Researcher: The target is an ACT domain-containing protein from Clostridia.

Target sequence: MAIRQLSVFVENKKGSLHEITDVLAKAGLDLRSMCVADTQNFGIVRIITNDPDKAAKILTDEGHAANIREVAAFAVPDVPGGLAKALNLLETNGENIEYMYALVTSAEGKAYTVMRTDDTARTEALLAANGIEILVDANL

Starting binder: MKLLATLEDVHMKNGKVKEGYVLEDDDGNVYIPDANADTKYLGTLDDATDETYKEAKKAIEEYRKEHQ

The two are predicted to dock like this:
């Protein structure tokens, strides 16, 4: 089952990240990974958490723009070229990679990657067919 | 920042996206980012082509009517 990422759209102003993380912390939510994508006009905070549905509801109840998207999560060897080989496989098979980031938590000798494409199931199937370990909630 | 609507087949002057959000900040500025968070083709309401502008304006009016 694909990993469900929380996306929060924030203004590019002082305190926006603190406000989001504070709301989630007060609700007792575990932030397993966080990535910030910044634009000229606004920011996108991408969060892996133990309860994305609860997180999204709390944030939207507080007036924040928040959404949940499926993402592919997979493991590669934590060695030079490990990620590059997976990326090369995906690109030679016509996958359109929208964005990616590393997870904070990983197993020894592995690097965990989160990736958004236009079809998460297809991406995971392609990776698995090529011997790449797909991550699920239990791995995170 | 508030999510006012989600639009399909969004056409901006410098690109298009399959699905776009209509976001409003505290100052009332409206942005139309790619819902997949690919921000290359982002702009404000004024950067939208005529069809997308009309859809966004309609969605904003409906949101404000429902939320006073």
């Amino acid at each position: 089952m694909a990993i469900r990422q929380l996306s929060v759209f924030v203004e590019n102003k002082k305190g926006s990240l603190h406000e989001i993380t504070d709301v989630l912390a007060k609700a007792g939510l575990d932030l397993r990974s966080m990535c910030v994508a910044d634009t000229q006009n606004f920011g996108i905070v991408r969060i892996i958490t133990n309860d994305p549905d609860k997180a999204a509801k709390i944030l939207t109840d507080e007036g924040h723009a928040a959404n949940i998207r499926e993402v592919a999560a997979f493991a590669v060897p934590d060695v030079p070229g490990g990620l590059a080989k997976a990326l090369n496989l995906l690109e030679t098979n016509g996958e359109n990679i929208e964005y990616m980031y590393a997870l904070v938590t990983s197993a020894e000798g592995k690097a965990y990657t989160v990736m958004r494409t236009d079809d998460t199931a297809r991406t995971e199937a392609l990776l698995a067919a090529n011997g790449i370990e797909i991550l699920v909630d239990a791995n995170l | 920042m508030k999510l006012l609507a989600t639009l399909e087949d969004v056409h901006m002057k410098n690109g298009k996206v399959k699905e776009g959000y209509v976001l409003e900040d505290d100052d009332g500025n409206v942005y139309i980012p790619d819902a997949n968070a690919d921000t290359k083709y982002l702009g404000t309401l004024d950067d939208a082509t005529d069809e997308t502008y009309k859809e966004a304006k309609k969605a904003i009016e409906e949101y404000r009517k429902e939320h006073q």

Modeller: All structures and outcomes here are computer predictions, and none has been confirmed by experiment.

Researcher: Does M1Y make the binder less effective at binding the target?

Modeller: Yes, it is predicted to be less effective. The binder's M1 lies against target F9, E11 and F42, and makes a backbone hydrogen bond with target A65. With tyrosine, the binder cannot be placed reliably. A flexible methionine may fit where a rigid ring cannot. The starting design remains the incumbent.

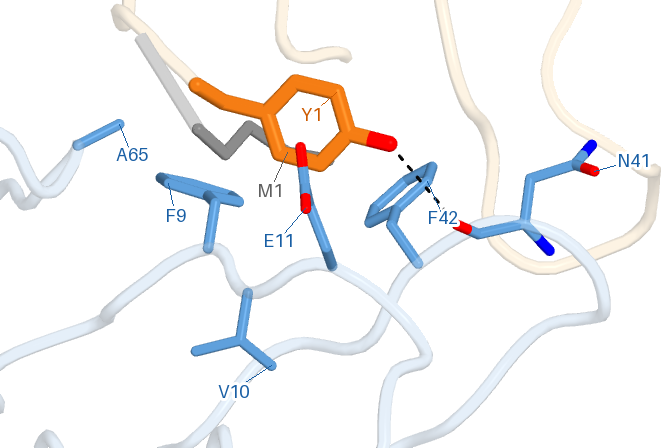
M1Y beside target F9, E11, F42 and A65, with the old side chain gray, the new one orange and target residues blue. Each close-up shows one of several predicted models, with close polar atoms joined by dashes; the description keeps to bonds found in a majority of the models.

Researcher: Rate P33S+L42Y as a modification to binding.

Modeller: Beneficial, the prediction says. Binder S33 touches target F42, as the proline did. Binder Y42 keeps the leucine's contact with that ring, reaches target T39 and hydrogen-bonds to the backbone of target Q40. The larger side chain plausibly helps, though the changes' effects cannot be separated. Both are carried forward.

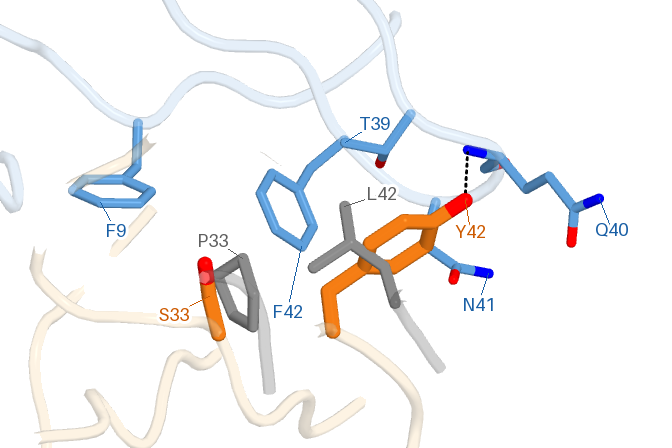
P33S+L42Y near target F9, T39, Q40 and F42.

Researcher: Categorise Y21L+L23M: affinity-enhancing, affinity-reducing or affinity-neutral.

Modeller: Affinity-reducing, as modelled, so the incumbent stays. On a binder strand, Y21 rests against target F9 and N67 and hydrogen-bonds to N67. Leucine keeps only F9. Binder M23 adds target A65 to the leucine's contacts with F9 and F42. Losing the tyrosine's hydrogen bond may outweigh that gain.

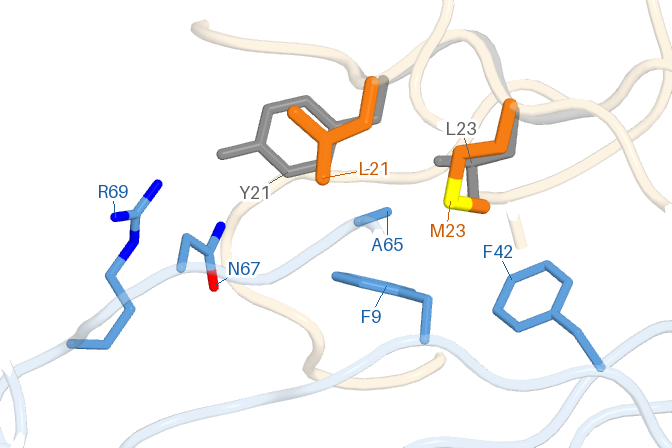
Y21L+L23M near target F9, F42, A65 and N67.

Researcher: Does A37E weaken binding?

Modeller: Yes, binding is predicted to weaken. In a binder loop, A37 touches target F9 and I44, and its backbone hydrogen-bonds to target R46. Glutamate loses F9 but adds hydrogen bonds to target Q5, S7 and Y99 and a salt bridge with R46. Meanwhile, binder D38 loses its salt bridge with target R116. Perhaps the new bonds do not repay the cost of fitting a larger, charged group here. Alanine stays.

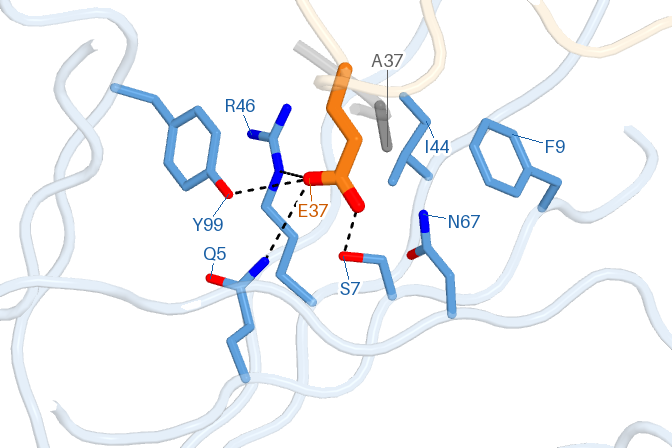
A37E among target Q5, S7, I44, R46 and Y99.

Researcher: How would you rate K40R?

Modeller: Most likely beneficial in the prediction, and it joins the incumbent. Binder K40 forms a salt bridge with target E98, whereas arginine only grazes target N96, I97 and E98. Nearby, binder S33 gains contact with target F9, and the backbone of binder N36 hydrogen-bonds to target Y99. The arginine's own contacts do not explain the improvement.

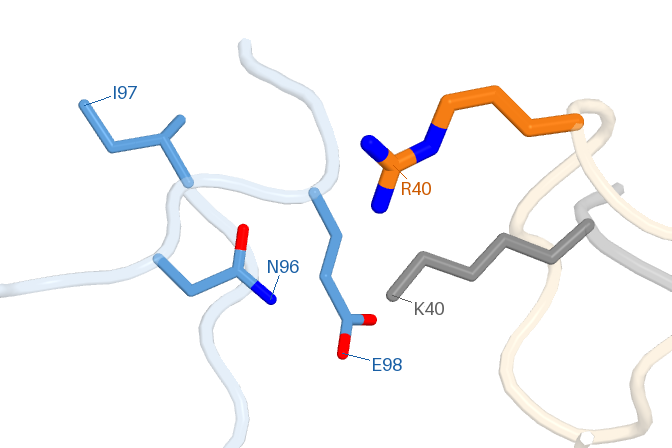
K40R beside target N96, I97 and E98.

Researcher: Which category does D26N+D34F fall into?

Modeller: Strongly affinity-reducing, by prediction, and neither change is kept. Binder D26 has a salt bridge with target K13 and a backbone hydrogen bond to target E11. Both aspartates sit near like charges, D26 by E11 and D34 by target E98. Removing those charges might seem helpful, yet no dependable bound arrangement emerges. The lost salt bridge or the bulky phenylalanine could be responsible.

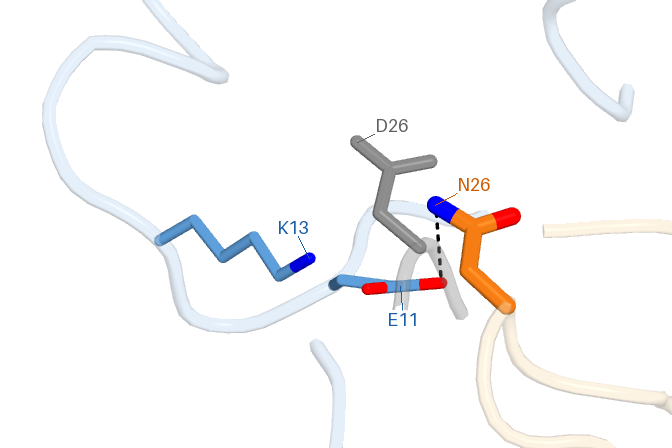
D26N beside target E11 and K13.

Researcher: Is the binder less effective with E19P+A37G?

Modeller: Yes, it is expected to be far less effective, and the incumbent stands. Binder E19 forms a salt bridge with target R69, while proline makes no lasting contact and suits a strand poorly. Binder A37 now touches target I44 and Y99, but glycine only brushes target T39, F42 and I44. The binder shifts on the target, and either change could be the cause.

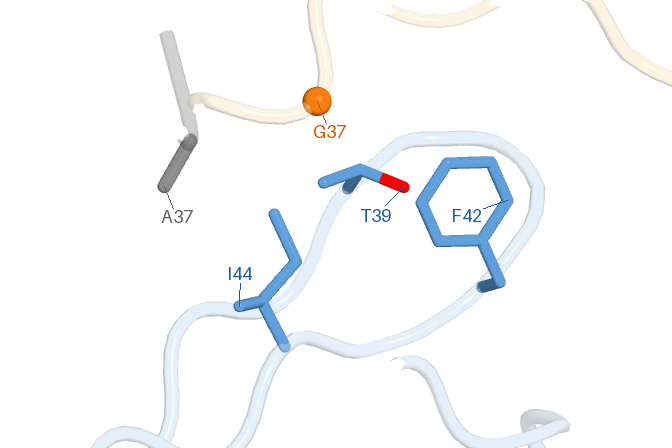
A37G near target T39, F42 and I44, with the old binder laid onto the new pose.

Researcher: Rate M1V.

Modeller: Harmful, according to the prediction. Valine keeps the methionine's contacts with target F9, V10 and E11, but loses target F42 and the backbone hydrogen bond with F9. Taken with M1Y, this suggests the site favors a long, unbranched side chain. Methionine stays.

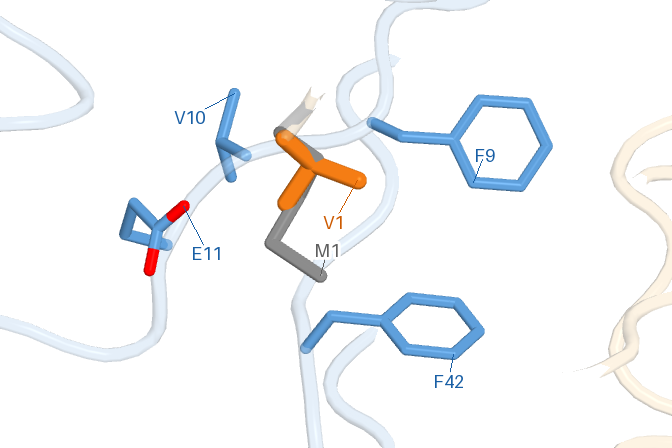
M1V beside target F9, V10, E11 and F42.

Researcher: How do you categorise S33V+D38S?

Modeller: Affinity-enhancing, as computed, and this becomes the incumbent. Binder V33 touches target F9 and F42 as serine did, but is more hydrophobic and suits a strand. Binder S38 removes a negative charge near target E98 and settles against target Y99. Binder R40 also gains hydrogen bonds to target N96 and the backbone of I97. Either change, or both, may account for the gain.

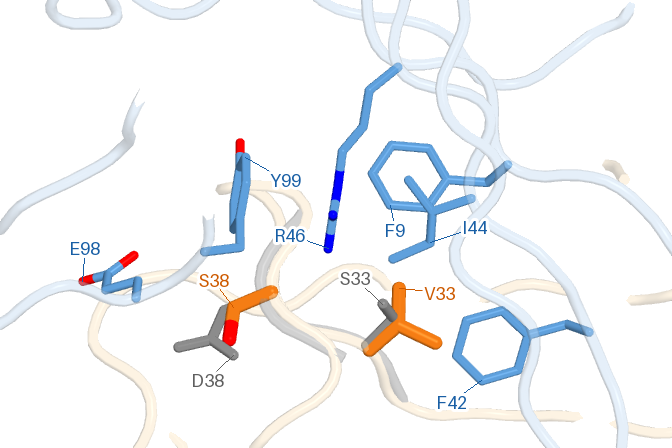
S33V+D38S near target F9, F42, E98 and Y99.

Researcher: Does T39L make binding less effective?

Modeller: No, it is predicted to be more effective. The binder's threonine touches the target's T39 and I44. Leucine keeps those and extends to the target's A37, D38 and F42, while binder Y31 regains contact with F42. It probably fills this largely nonpolar patch better, and it is carried forward.

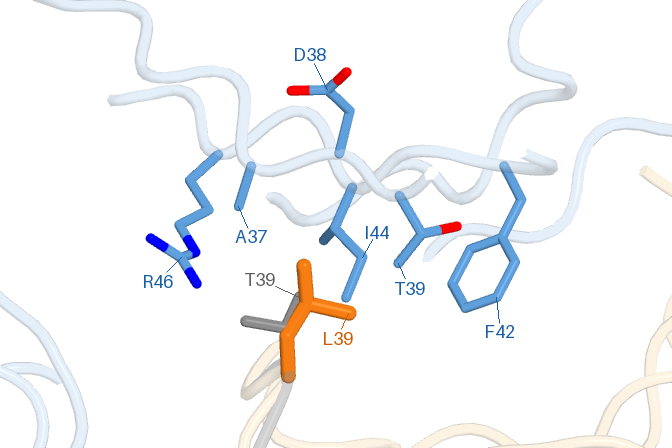
Binder change T39L against target A37, D38, T39, F42 and I44.

Researcher: What is your rating of A35N+S38I?

Modeller: Very harmful in the prediction, so both are dropped. Binder A35 hydrogen-bonds through its backbone to target N67, and binder S38 lies against target Y99. With larger residues at both positions, the binder has no trustworthy placement. The loop may be crowded, though it is unclear which change matters.

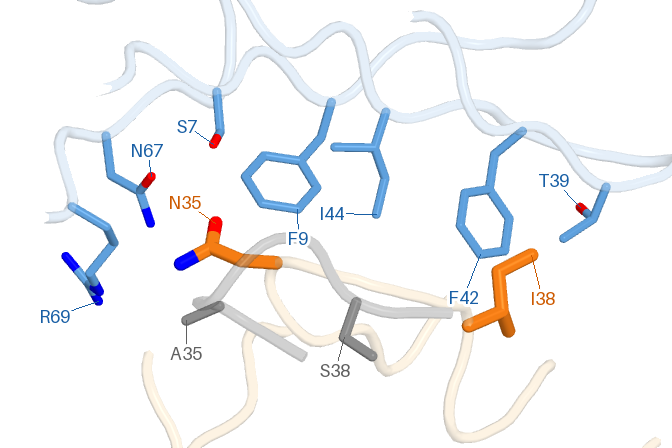
A35N+S38I near target F9, I44, N67 and R69, with the variant laid onto the earlier design's pose.

Researcher: Categorise Y42F.

Modeller: Sharply affinity-reducing, as modelled, so tyrosine stays. Both rings touch target T39 and F42, and the earlier hydrogen bond to target Q40 is already absent from the incumbent. Only the hydroxyl differs, and the contacts do not show why it matters so much.

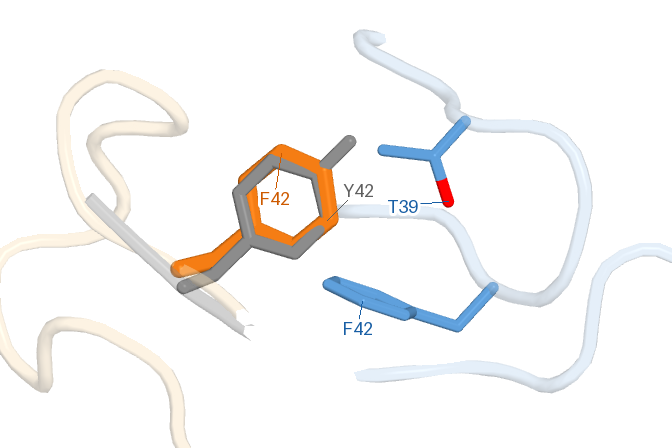
Binder change Y42F beside target T39 and F42.

Researcher: Does L39Y reduce binding?

Modeller: Yes, the predicted loss is large. Of the leucine's contacts, tyrosine retains only target A37. Binder Y31 also loses target F42, and binder S38 loses target Y99. With threonine and tyrosine both behind leucine, the patch seems to suit a medium-sized aliphatic group. Leucine is retained.

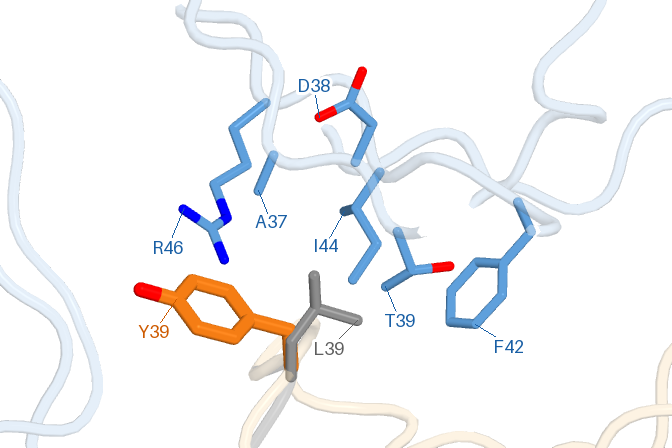
L39Y near target A37, D38, T39, F42 and I44.

Researcher: Rate N36W as a modification.

Modeller: It is expected to be very harmful, and the incumbent holds. Binder N36 hydrogen-bonds to target R69 and R116 and, through its backbone, to target Y99. Tryptophan gives these up and leans on target E98. The binder moves, breaking hydrogen bonds to target N67 and E11 too. A compact hydrogen-bond acceptor probably suits the arginines better than a bulky ring.

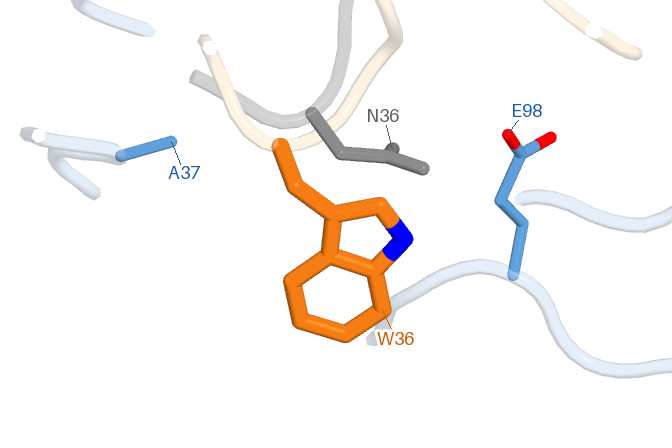
N36W near target A37 and E98, with the old binder laid onto the new pose.

Researcher: Where would you class A37N+Y42I?

Modeller: As strongly affinity-reducing, on the prediction. The incumbent's A37 meets target R46 and Y99, and its Y42 meets target T39 and F42. The variant yields no credible complex and is set aside. Both positions have proved sensitive, so neither change can take the blame alone.

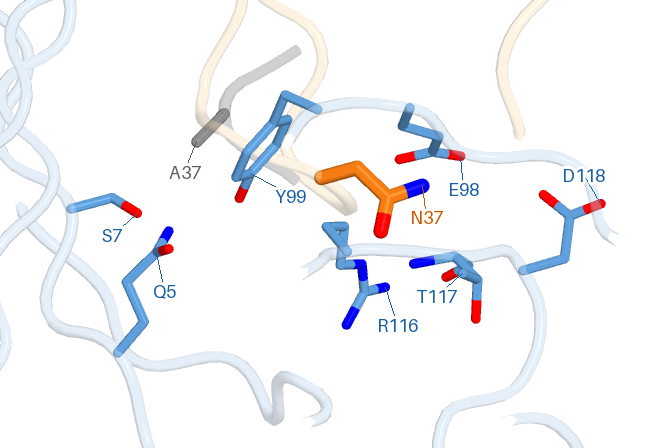
A37N near target Q5, S7, Y99 and R116, with the variant laid onto the earlier design's pose.

Researcher: Does R40E+Y42F leave the binder less effective?

Modeller: Yes, far less effective, as computed, and neither is kept. Glutamate loses the arginine's hydrogen bonds to target N96 and I97, and may be repelled by target E98. The phenylalanine still touches target T39 and F42. Since Y42F alone causes a large predicted loss, the share due to R40E is unknown.

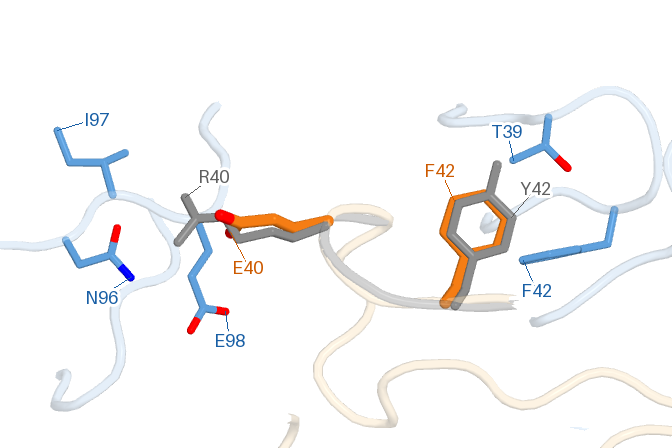
R40E+Y42F near target T39, F42, N96, I97 and E98.

Researcher: Which design is best overall?

Modeller: The one from the T39L step, which differs from the start by P33V+D38S+T39L+K40R+L42Y. Its interface is modelled with confidence, and it is predicted to bind far better than the starting design.

Final binder: MKLLATLEDVHMKNGKVKEGYVLEDDDGNVYIVDANASLRYYGTLDDATDETYKEAKKAIEEYRKEHQ

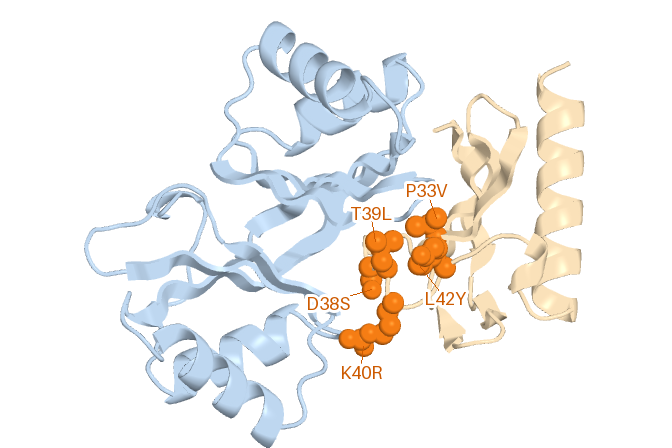
The final complex, with the target pale blue, the binder pale orange and side chains that differ from the start as orange spheres.

Researcher: What does this target want from a binder?

Modeller: The predictions favor well-fitted nonpolar cover over target F9, F42 and I44. On the binder, that means flexible methionine at 1, medium-sized leucine at 39 and tyrosine, hydroxyl included, at 42. Valine at 33 fits too, though its evidence comes from a paired change.

Around that patch, they favor asparagine at binder 36 facing target R69 and R116, alanine at 37, and arginine at 40 by target N96 and I97. Paired changes give weaker support for small residues at binder 35 and 38, and for keeping binder E19, Y21 and D26 opposite target R69, N67 and K13 respectively.

They disfavor large rings at binder 1, 36 and 39, valine at 1 and glutamate at 37, where extra hydrogen bonds still come with weaker predicted binding.